# An antibody Fv against a PemK/MazF family toxin

This site asks a binder to handle several kinds of chemistry at once. A largely polar loop, rich in glutamine and carrying an exposed tryptophan, lies between basic side chains and a leucine-bearing helix. Covering the hydrophobic parts risks burying polar groups, which then need partners to replace the water they lose.

The target is a type II toxin-antitoxin system PemK/MazF family toxin from Bacteroidota, possibly a single domain of it. All structures and binding outcomes here come from a predictive model, and none is measured.

Target sequence: MLIRPVVILAETSLDITTCFITTQVQWQESTDALLTPNIINGLKKPSLIRTSKIATLSKSLVKGVLGRLTVTEIANLDTKLKLLLQIS

Starting Fv: VH: QVQLVQSGGEVKKPGASVKVSCKASGYNSTINIISWVRQAPGQGLEWMGWINREADYSKYAQKVQGRVSMTIDTHTSTANMELRSLRSDDTAVYYCAKRSTSDLPWIPEDAMAVWGQGTTVTVSS VL: DVVMTQSPLSLPVTLGQPASISCRSSQSLVDDDGDTRLSWFQQRPGQSPRRLIYKASNRDSGVPDRFSGSGSGTDFTLKISRVEAEDVGVYYCMQGATDPLTFGGGTKVEIK

Modelled complex:
Amino acid sequence: MLIRPVVILAETSLDITTCFITTQVQWQESTDALLTPNIINGLKKPSLIRTSKIATLSKSLVKGVLGRLTVTEIANLDTKLKLLLQIS
Amino acid sequence: QVQLVQSGGEVKKPGASVKVSCKASGYNSTINIISWVRQAPGQGLEWMGWINREADYSKYAQKVQGRVSMTIDTHTSTANMELRSLRSDDTAVYYCAKRSTSDLPWIPEDAMAVWGQGTTVTVSS
Amino acid sequence: DVVMTQSPLSLPVTLGQPASISCRSSQSLVDDDGDTRLSWFQQRPGQSPRRLIYKASNRDSGVPDRFSGSGSGTDFTLKISRVEAEDVGVYYCMQGATDPLTFGGGTKVEIK
Repeated sequence: MLIRPVVILAETSLDITTCFITTQVQWQESTDALLTPNIINGLKKPSLIRTSKIATLSKSLVKGVLGRLTVTEIANLDTKLKLLLQIS
Repeated sequence: QVQLVQSGGEVKKPGASVKVSCKASGYNSTINIISWVRQAPGQGLEWMGWINREADYSKYAQKVQGRVSMTIDTHTSTANMELRSLRSDDTAVYYCAKRSTSDLPWIPEDAMAVWGQGTTVTVSS
Repeated sequence: DVVMTQSPLSLPVTLGQPASISCRSSQSLVDDDGDTRLSWFQQRPGQSPRRLIYKASNRDSGVPDRFSGSGSGTDFTLKISRVEAEDVGVYYCMQGATDPLTFGGGTKVEIK
């Protein structure tokens, strides 16, 4: 089983709602949020937050933390989520 | 409809370089990701690489690594592939391909939906 | 590298009859997102390749419904329910799950 980075969108007492992160930037979709590696997000390669791949996971599956999103990265993610979900 | 129009065929000597251009035109002509594929005479398809302009990231097939460069100029909607230090086994038709025929978020996208017409490159001494 | 093995290499068919092309990969084509990155292409004589099927079973817009893709994991099939004269050409499968992207060797479909 591969360990995969995710972005946490929401948290409840036992679960997290997440989007998968992939390094396969050749498959970038219009709803993906592009992440460039930086010290804050902890990524090593250009990556995509795959907003179309939302999953709710048990908190017990979390293996660690790579970093966090910057304010600009969060704003871009919000834009892509609005596009995906068709909300204003 | 997006169309990919490639530059004309070329004849080159071994050791030379070739630059194949690929211009997107028509509806939905914005390009971000272009793949390059070649086909030697009478042979199958061989992937050469892809470029993602927004990510500023490219991946090349090992066989051409070090000899190939891929770029996208967004102002002209033109992708370019340059292959250097040409050899006789680089003789092929070179294709560019674009992933998406739609920018609608609910329509899934995948590789090489739209292809250019091909550019014949002949390397002979 | 992922090896894509197509069979048959040559497929003579009778007009109006079904045709079936097999493609096997040396490893699973399910990517990190859970998508199966298998595509089918048609190359008519003298033309550029044309995508028929993406993600194993999804038919592109404008592709006749006589074409269908199926399979999962490592074994995939392209079917033509009723072959027409315009279906002559070489068919390629391609995997996009793992770089380098790799194609099958091709299946030449001819009318007998």

Residues are numbered sequentially along each chain, not by an antibody scheme. Each mutant is built on and compared with the template, the best design up to that point.

## CDR-H2 at the target's V25 and P46

The first mutant, heavy-chain Y57F, removes the hydroxyl from a tyrosine that rests against target V25 and P46. With Y57F in place, predicted binding is about the same as for the template. Phenylalanine keeps V25 but loses P46, suggesting that neither that contact nor the hydroxyl matters much. The template stays.

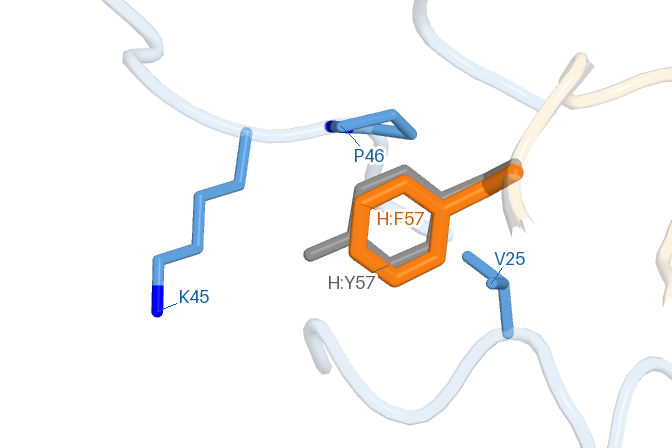
Heavy-chain Y57F near target V25, K45 and P46, with the old side chain gray, the new one orange and the target's residues blue. Here and below, any dashes link polar atoms that lie close in one sampled model; a bond that most other predictions lack is treated as absent in the text.

Heavy-chain Y57H puts a smaller, more polar ring at the same spot. The mutant and the template are predicted to bind alike. Histidine reaches both V25 and P46, apparently doing the tyrosine's job and no more, so Y57 remains.

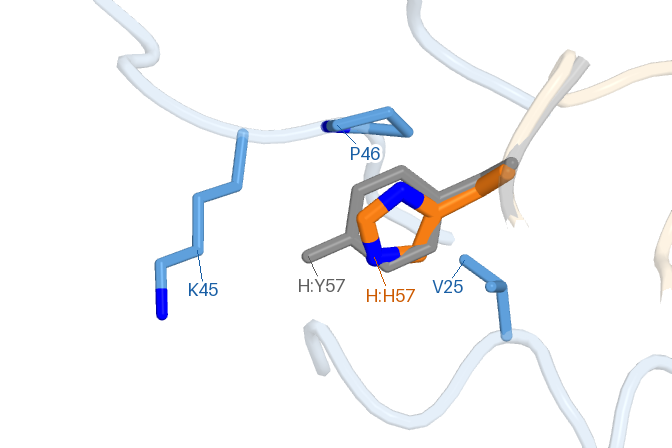
Heavy-chain Y57H with target V25, K45 and P46.

## The helix and the basic patch

Heavy-chain P105D replaces a CDR-H3 proline that lies against L83 in the target's helix. This form is computed to perform worse than the template and is dropped. The model cannot place it reliably, so its contacts are unknown. A carboxylate is probably a poor neighbor for leucine, and the loop may also miss proline's rigidity.

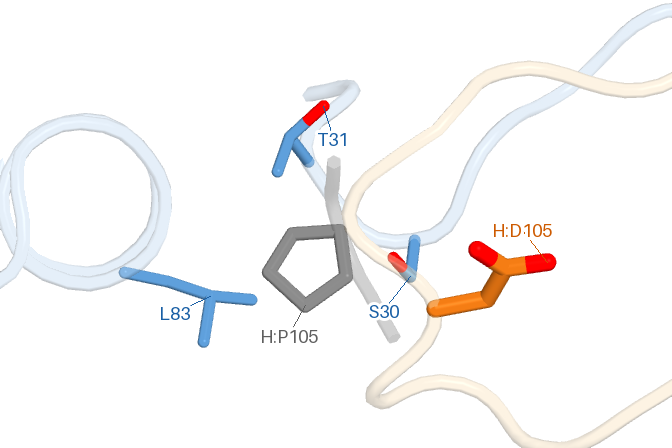
Heavy-chain P105D, laid onto the template's pose, with target S30, T31 and L83.

Light-chain D33Y changes a CDR-L1 aspartate that touches target R50 and K53 and forms a salt bridge with R50. With D33Y in place, predicted binding is far weaker than for the template, which is kept. Again no dependable pose emerges. The charge pair is gone, but the large, rigid ring may be the greater problem among these long side chains.

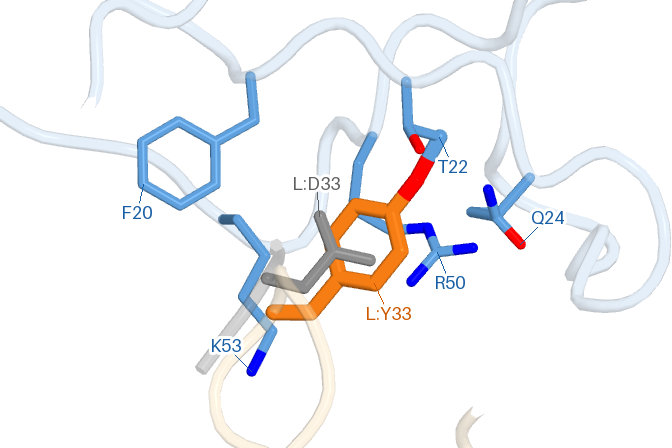
Light-chain D33Y with target F20, T22, Q24, R50 and K53.

## Around the target's central loop

Light-chain L101N alters a CDR-L3 leucine that only grazes target W27. The mutant is predicted to bind tighter than the template. Asparagine hydrogen-bonds to target Q26, and heavy-chain W50 gains a hydrogen bond to that glutamine too. The likely benefit is that an underused hydrophobic group gives way to a partner for Q26's amide. L101N enters the template.

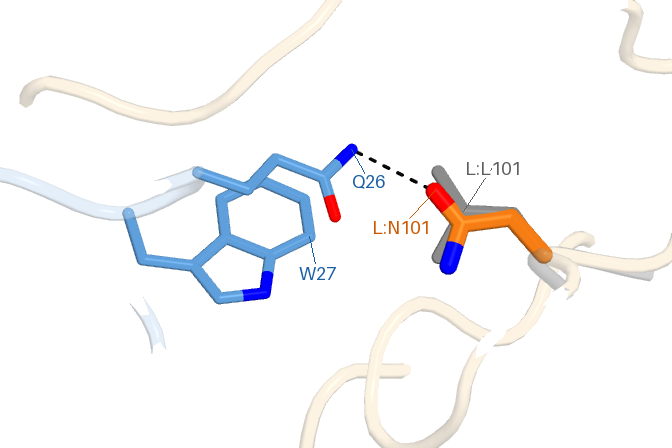
Light-chain L101N with target Q26 and W27.

Heavy-chain Y57E puts an acid in place of the ring over target V25 and P46. In the model, this form performs on a par with the template and is not adopted. Glutamate holds V25 alone. Elsewhere, heavy-chain I33 gains contact with target Q28 and the light-chain D33 backbone bonds to target K53, while heavy-chain E54 leaves target L34. Position 57 evidently does not need a ring.

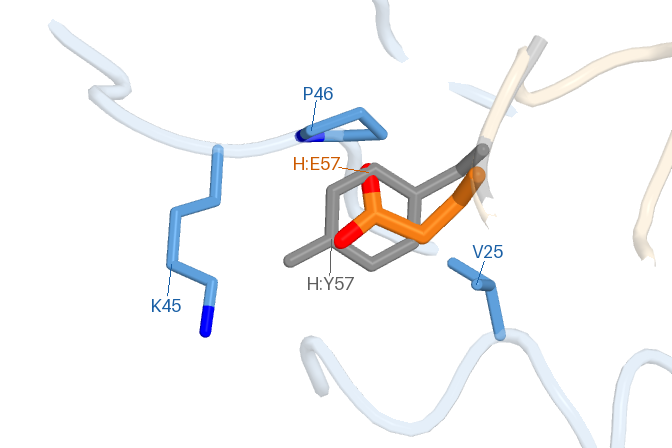
Heavy-chain Y57E with target V25, K45 and P46.

Heavy-chain T101H enlarges a CDR-H3 threonine that has no persistent contact with the target. With T101H in place, computed binding is essentially unchanged. Histidine finds no steady partner either, which probably explains the result, and T101 stays.

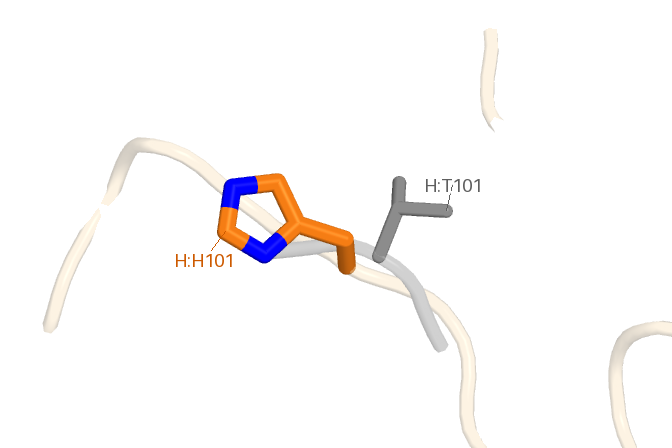
Heavy-chain T101H, with no target residue close enough to be drawn.

## CDR-L1 and the heavy-chain loops

The next mutant combines heavy-chain M112R with light-chain D32E. M112 makes no lasting target contact, while D32 hydrogen-bonds to target T22 and Q24 and, through its backbone, to R4. The mutant is predicted to bind tighter than the template, and both edits are carried forward.

E32 keeps the R4 and T22 bonds, adds bonds to the side chain and backbone of T23, and lies along T22, T23 and Q24. R112 has no steady target contact, but CDR-H3 contacts shift. Heavy-chain T101 bonds backbone to backbone with target S30, and W106 bonds to the backbone of target L83 as P105 loses that leucine. Heavy-chain I33 also meets target Q28. Glutamate's longer reach and an indirect effect of arginine on the loop are both plausible, and neither edit is tested alone.

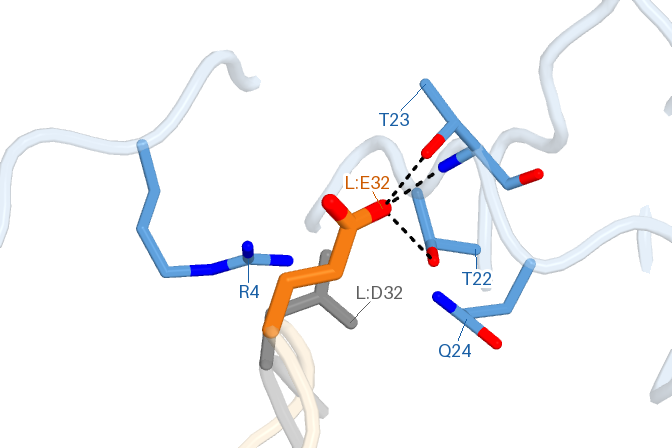
Light-chain D32E with target R4, T22, T23 and Q24.

Heavy-chain N52I comes together with light-chain D33L. N52 hydrogen-bonds to target Q28 and the V25 backbone. D33 now forms salt bridges with target R4 and R50, bonds to T22, and reaches K53 through its backbone. This form is predicted to perform far worse than the template and is discarded. It has no trustworthy pose. Both edits remove polar side chains that had partners, and this mutant alone cannot divide the cost between them.

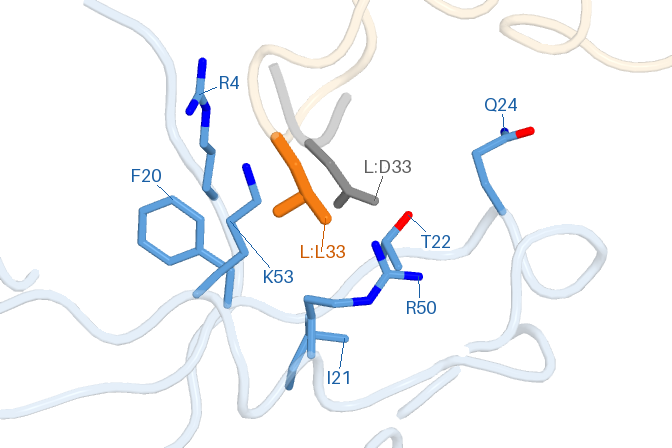
Light-chain D33L with target R4, F20, I21, T22, Q24, R50 and K53.

## CDR-H3 beside the target's W27 and E29

Heavy-chain R99L replaces an arginine that bonded to the target's Q28 backbone at the start and now leans on W27. With R99L in place, predicted binding is stronger than for the template. Leucine itself only brushes W27, and the new contacts lie further along CDR-H3. Heavy-chain T101 trades its S30 backbone bond for a hydrogen bond to target E29, while L104 meets target T31 and I107 meets target S30. Removing a long, charged side chain may let the loop settle more closely. R99L joins the template.

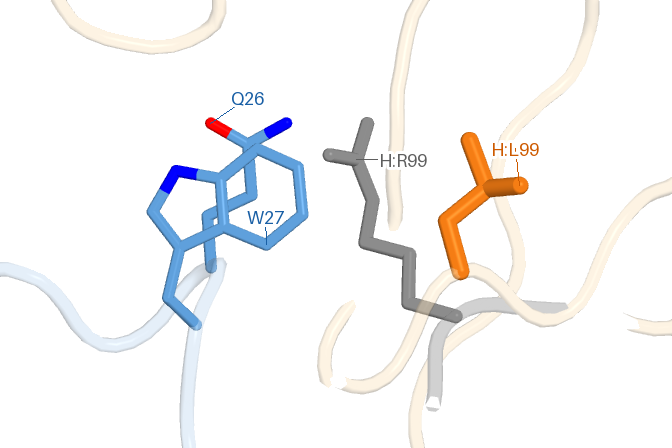
Heavy-chain R99L with target Q26 and W27.

Heavy-chain T101I removes the hydroxyl that now bonds to target E29. The mutant and the template are expected to bind equally well. Isoleucine rests against E29 instead, and heavy-chain W106 loses contact with target L84. The hydrogen bond seems to be worth little, and the template is unchanged.

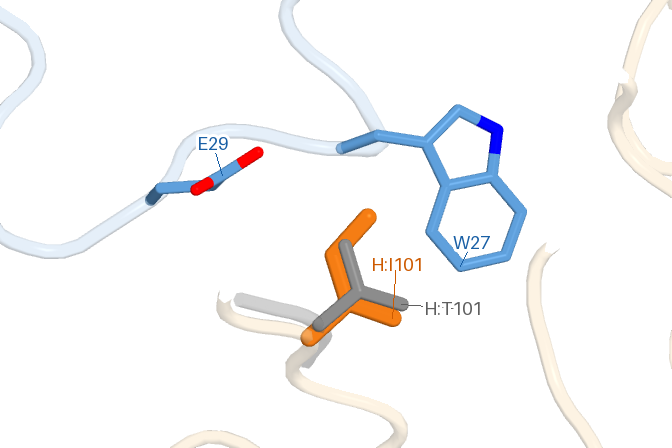
Heavy-chain T101I with target W27 and E29.

Heavy-chain T101H returns, this time replacing a threonine engaged with target E29. In prediction it performs on a par with the template and is again left out. Histidine only skims target W27 and E29. Heavy-chain L104 loses target T31, and the light-chain D33 backbone gains a bond to target K53. Position 101 appears permissive in either background.

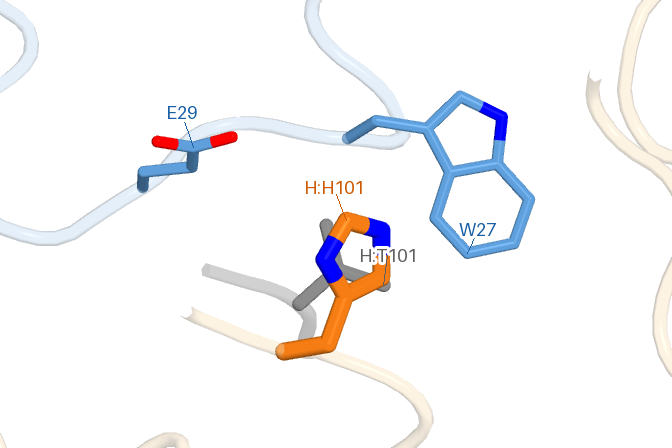
Heavy-chain T101H with target W27 and E29.

## The light-chain loops and the heavy-chain rim

Light-chain N101D turns the amide that bonds to target Q26 into a carboxylate. With N101D in place, modelled binding is about the same as for the template. Aspartate keeps the Q26 bond, although light-chain E32 loses its packing with target T22 and a bond to T23. Accepting a hydrogen bond is probably what counts here, and either residue can do so. N101 stays.

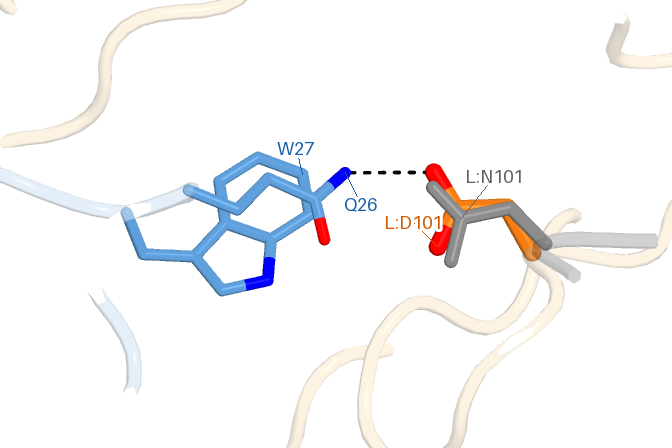
Light-chain N101D with target Q26 and W27.

Light-chain D33L now appears alone, replacing an aspartate that touches target T22 and pairs with R50. The mutant is predicted to bind as well as the template, which is retained. Leucine nestles among target F20, T22, R50 and K53, while the bond from heavy-chain T101 to E29 and one from light-chain E32 to T23 lapse. Nonpolar contact seems to make up for the salt bridge, which supports shape as tyrosine's problem. It also points to N52I as the main liability in the earlier pair, though the template has since changed.

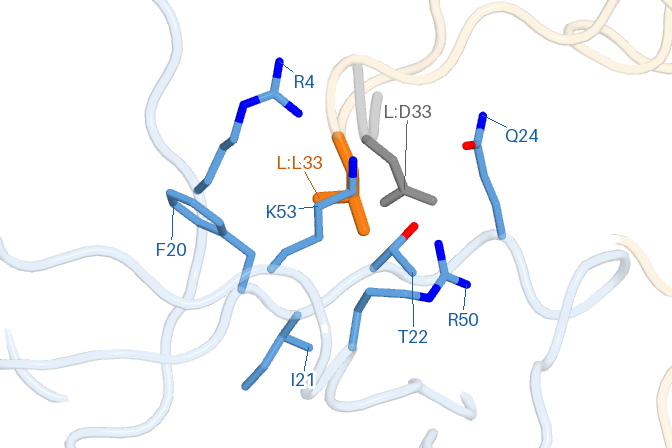
Light-chain D33L with target R4, F20, I21, T22, Q24, R50 and K53.

Heavy-chain Y57E/T101H edits both the tyrosine over target V25 and P46 and the threonine bonded to E29. This form is computed to perform on a par with the template and is not kept. E57 touches V25 and P46, H101 lies against target W27, and heavy-chain W106 loses target L84. Edits that are neutral separately appear to stay neutral together.

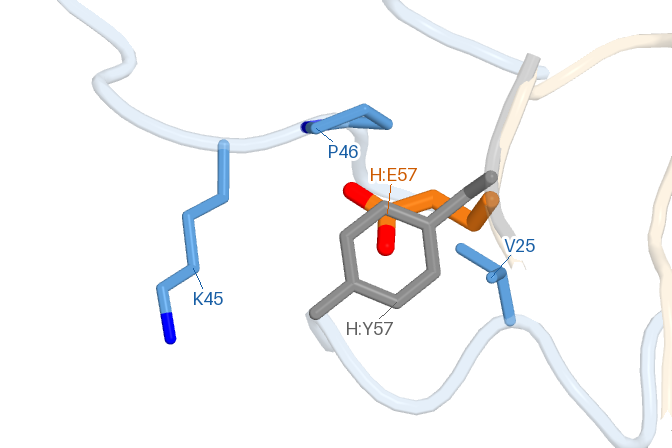
Heavy-chain Y57E with target V25, K45 and P46.

## What the target wants from a binder

The best design carries heavy-chain R99L/M112R and light-chain D32E/L101N. It is predicted to bind far better than the starting Fv, and its interface is modelled with confidence.

Final Fv: VH: QVQLVQSGGEVKKPGASVKVSCKASGYNSTINIISWVRQAPGQGLEWMGWINREADYSKYAQKVQGRVSMTIDTHTSTANMELRSLRSDDTAVYYCAKLSTSDLPWIPEDARAVWGQGTTVTVSS VL: DVVMTQSPLSLPVTLGQPASISCRSSQSLVDEDGDTRLSWFQQRPGQSPRRLIYKASNRDSGVPDRFSGSGSGTDFTLKISRVEAEDVGVYYCMQGATDPNTFGGGTKVEIK

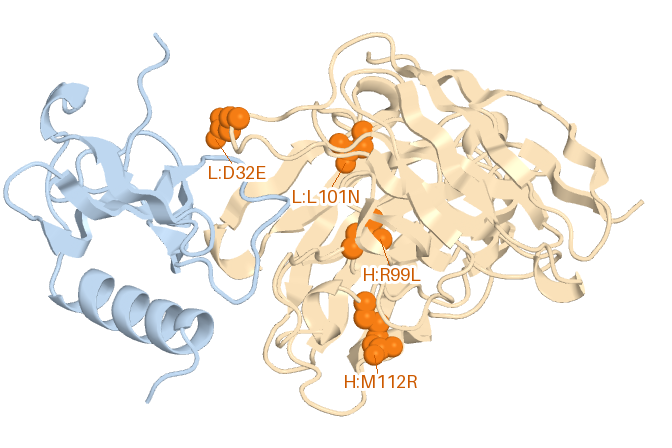
The final complex, with the target pale blue, the binder pale orange and the side chains that differ from the start as orange spheres.

The predictions favor hydrogen-bond partners along the target's central loop. Light-chain 101, as asparagine or aspartate, joins heavy-chain W50 at Q26. Heavy-chain N52 and E54 hold Q28, with N52 also bonding to the V25 backbone. Light-chain R37, M94 and the G96 backbone surround W27. Light-chain E32 follows target T22 to Q24, though its benefit is seen only alongside heavy-chain M112R.

In CDR-H3, the models prefer leucine to arginine at heavy-chain 99, and nonpolar L104, W106 and I107 cover target L83 and L84. At the basic patch, light-chain D35 pairs with target K53, and light-chain 33 accepts aspartate or leucine beside R50. Heavy-chain 57 and 101 tolerate every replacement tried without a predicted gain.

The predictions argue against tyrosine at light-chain 33, aspartate at heavy-chain 105 and, less directly, the loss of the amide at heavy-chain 52.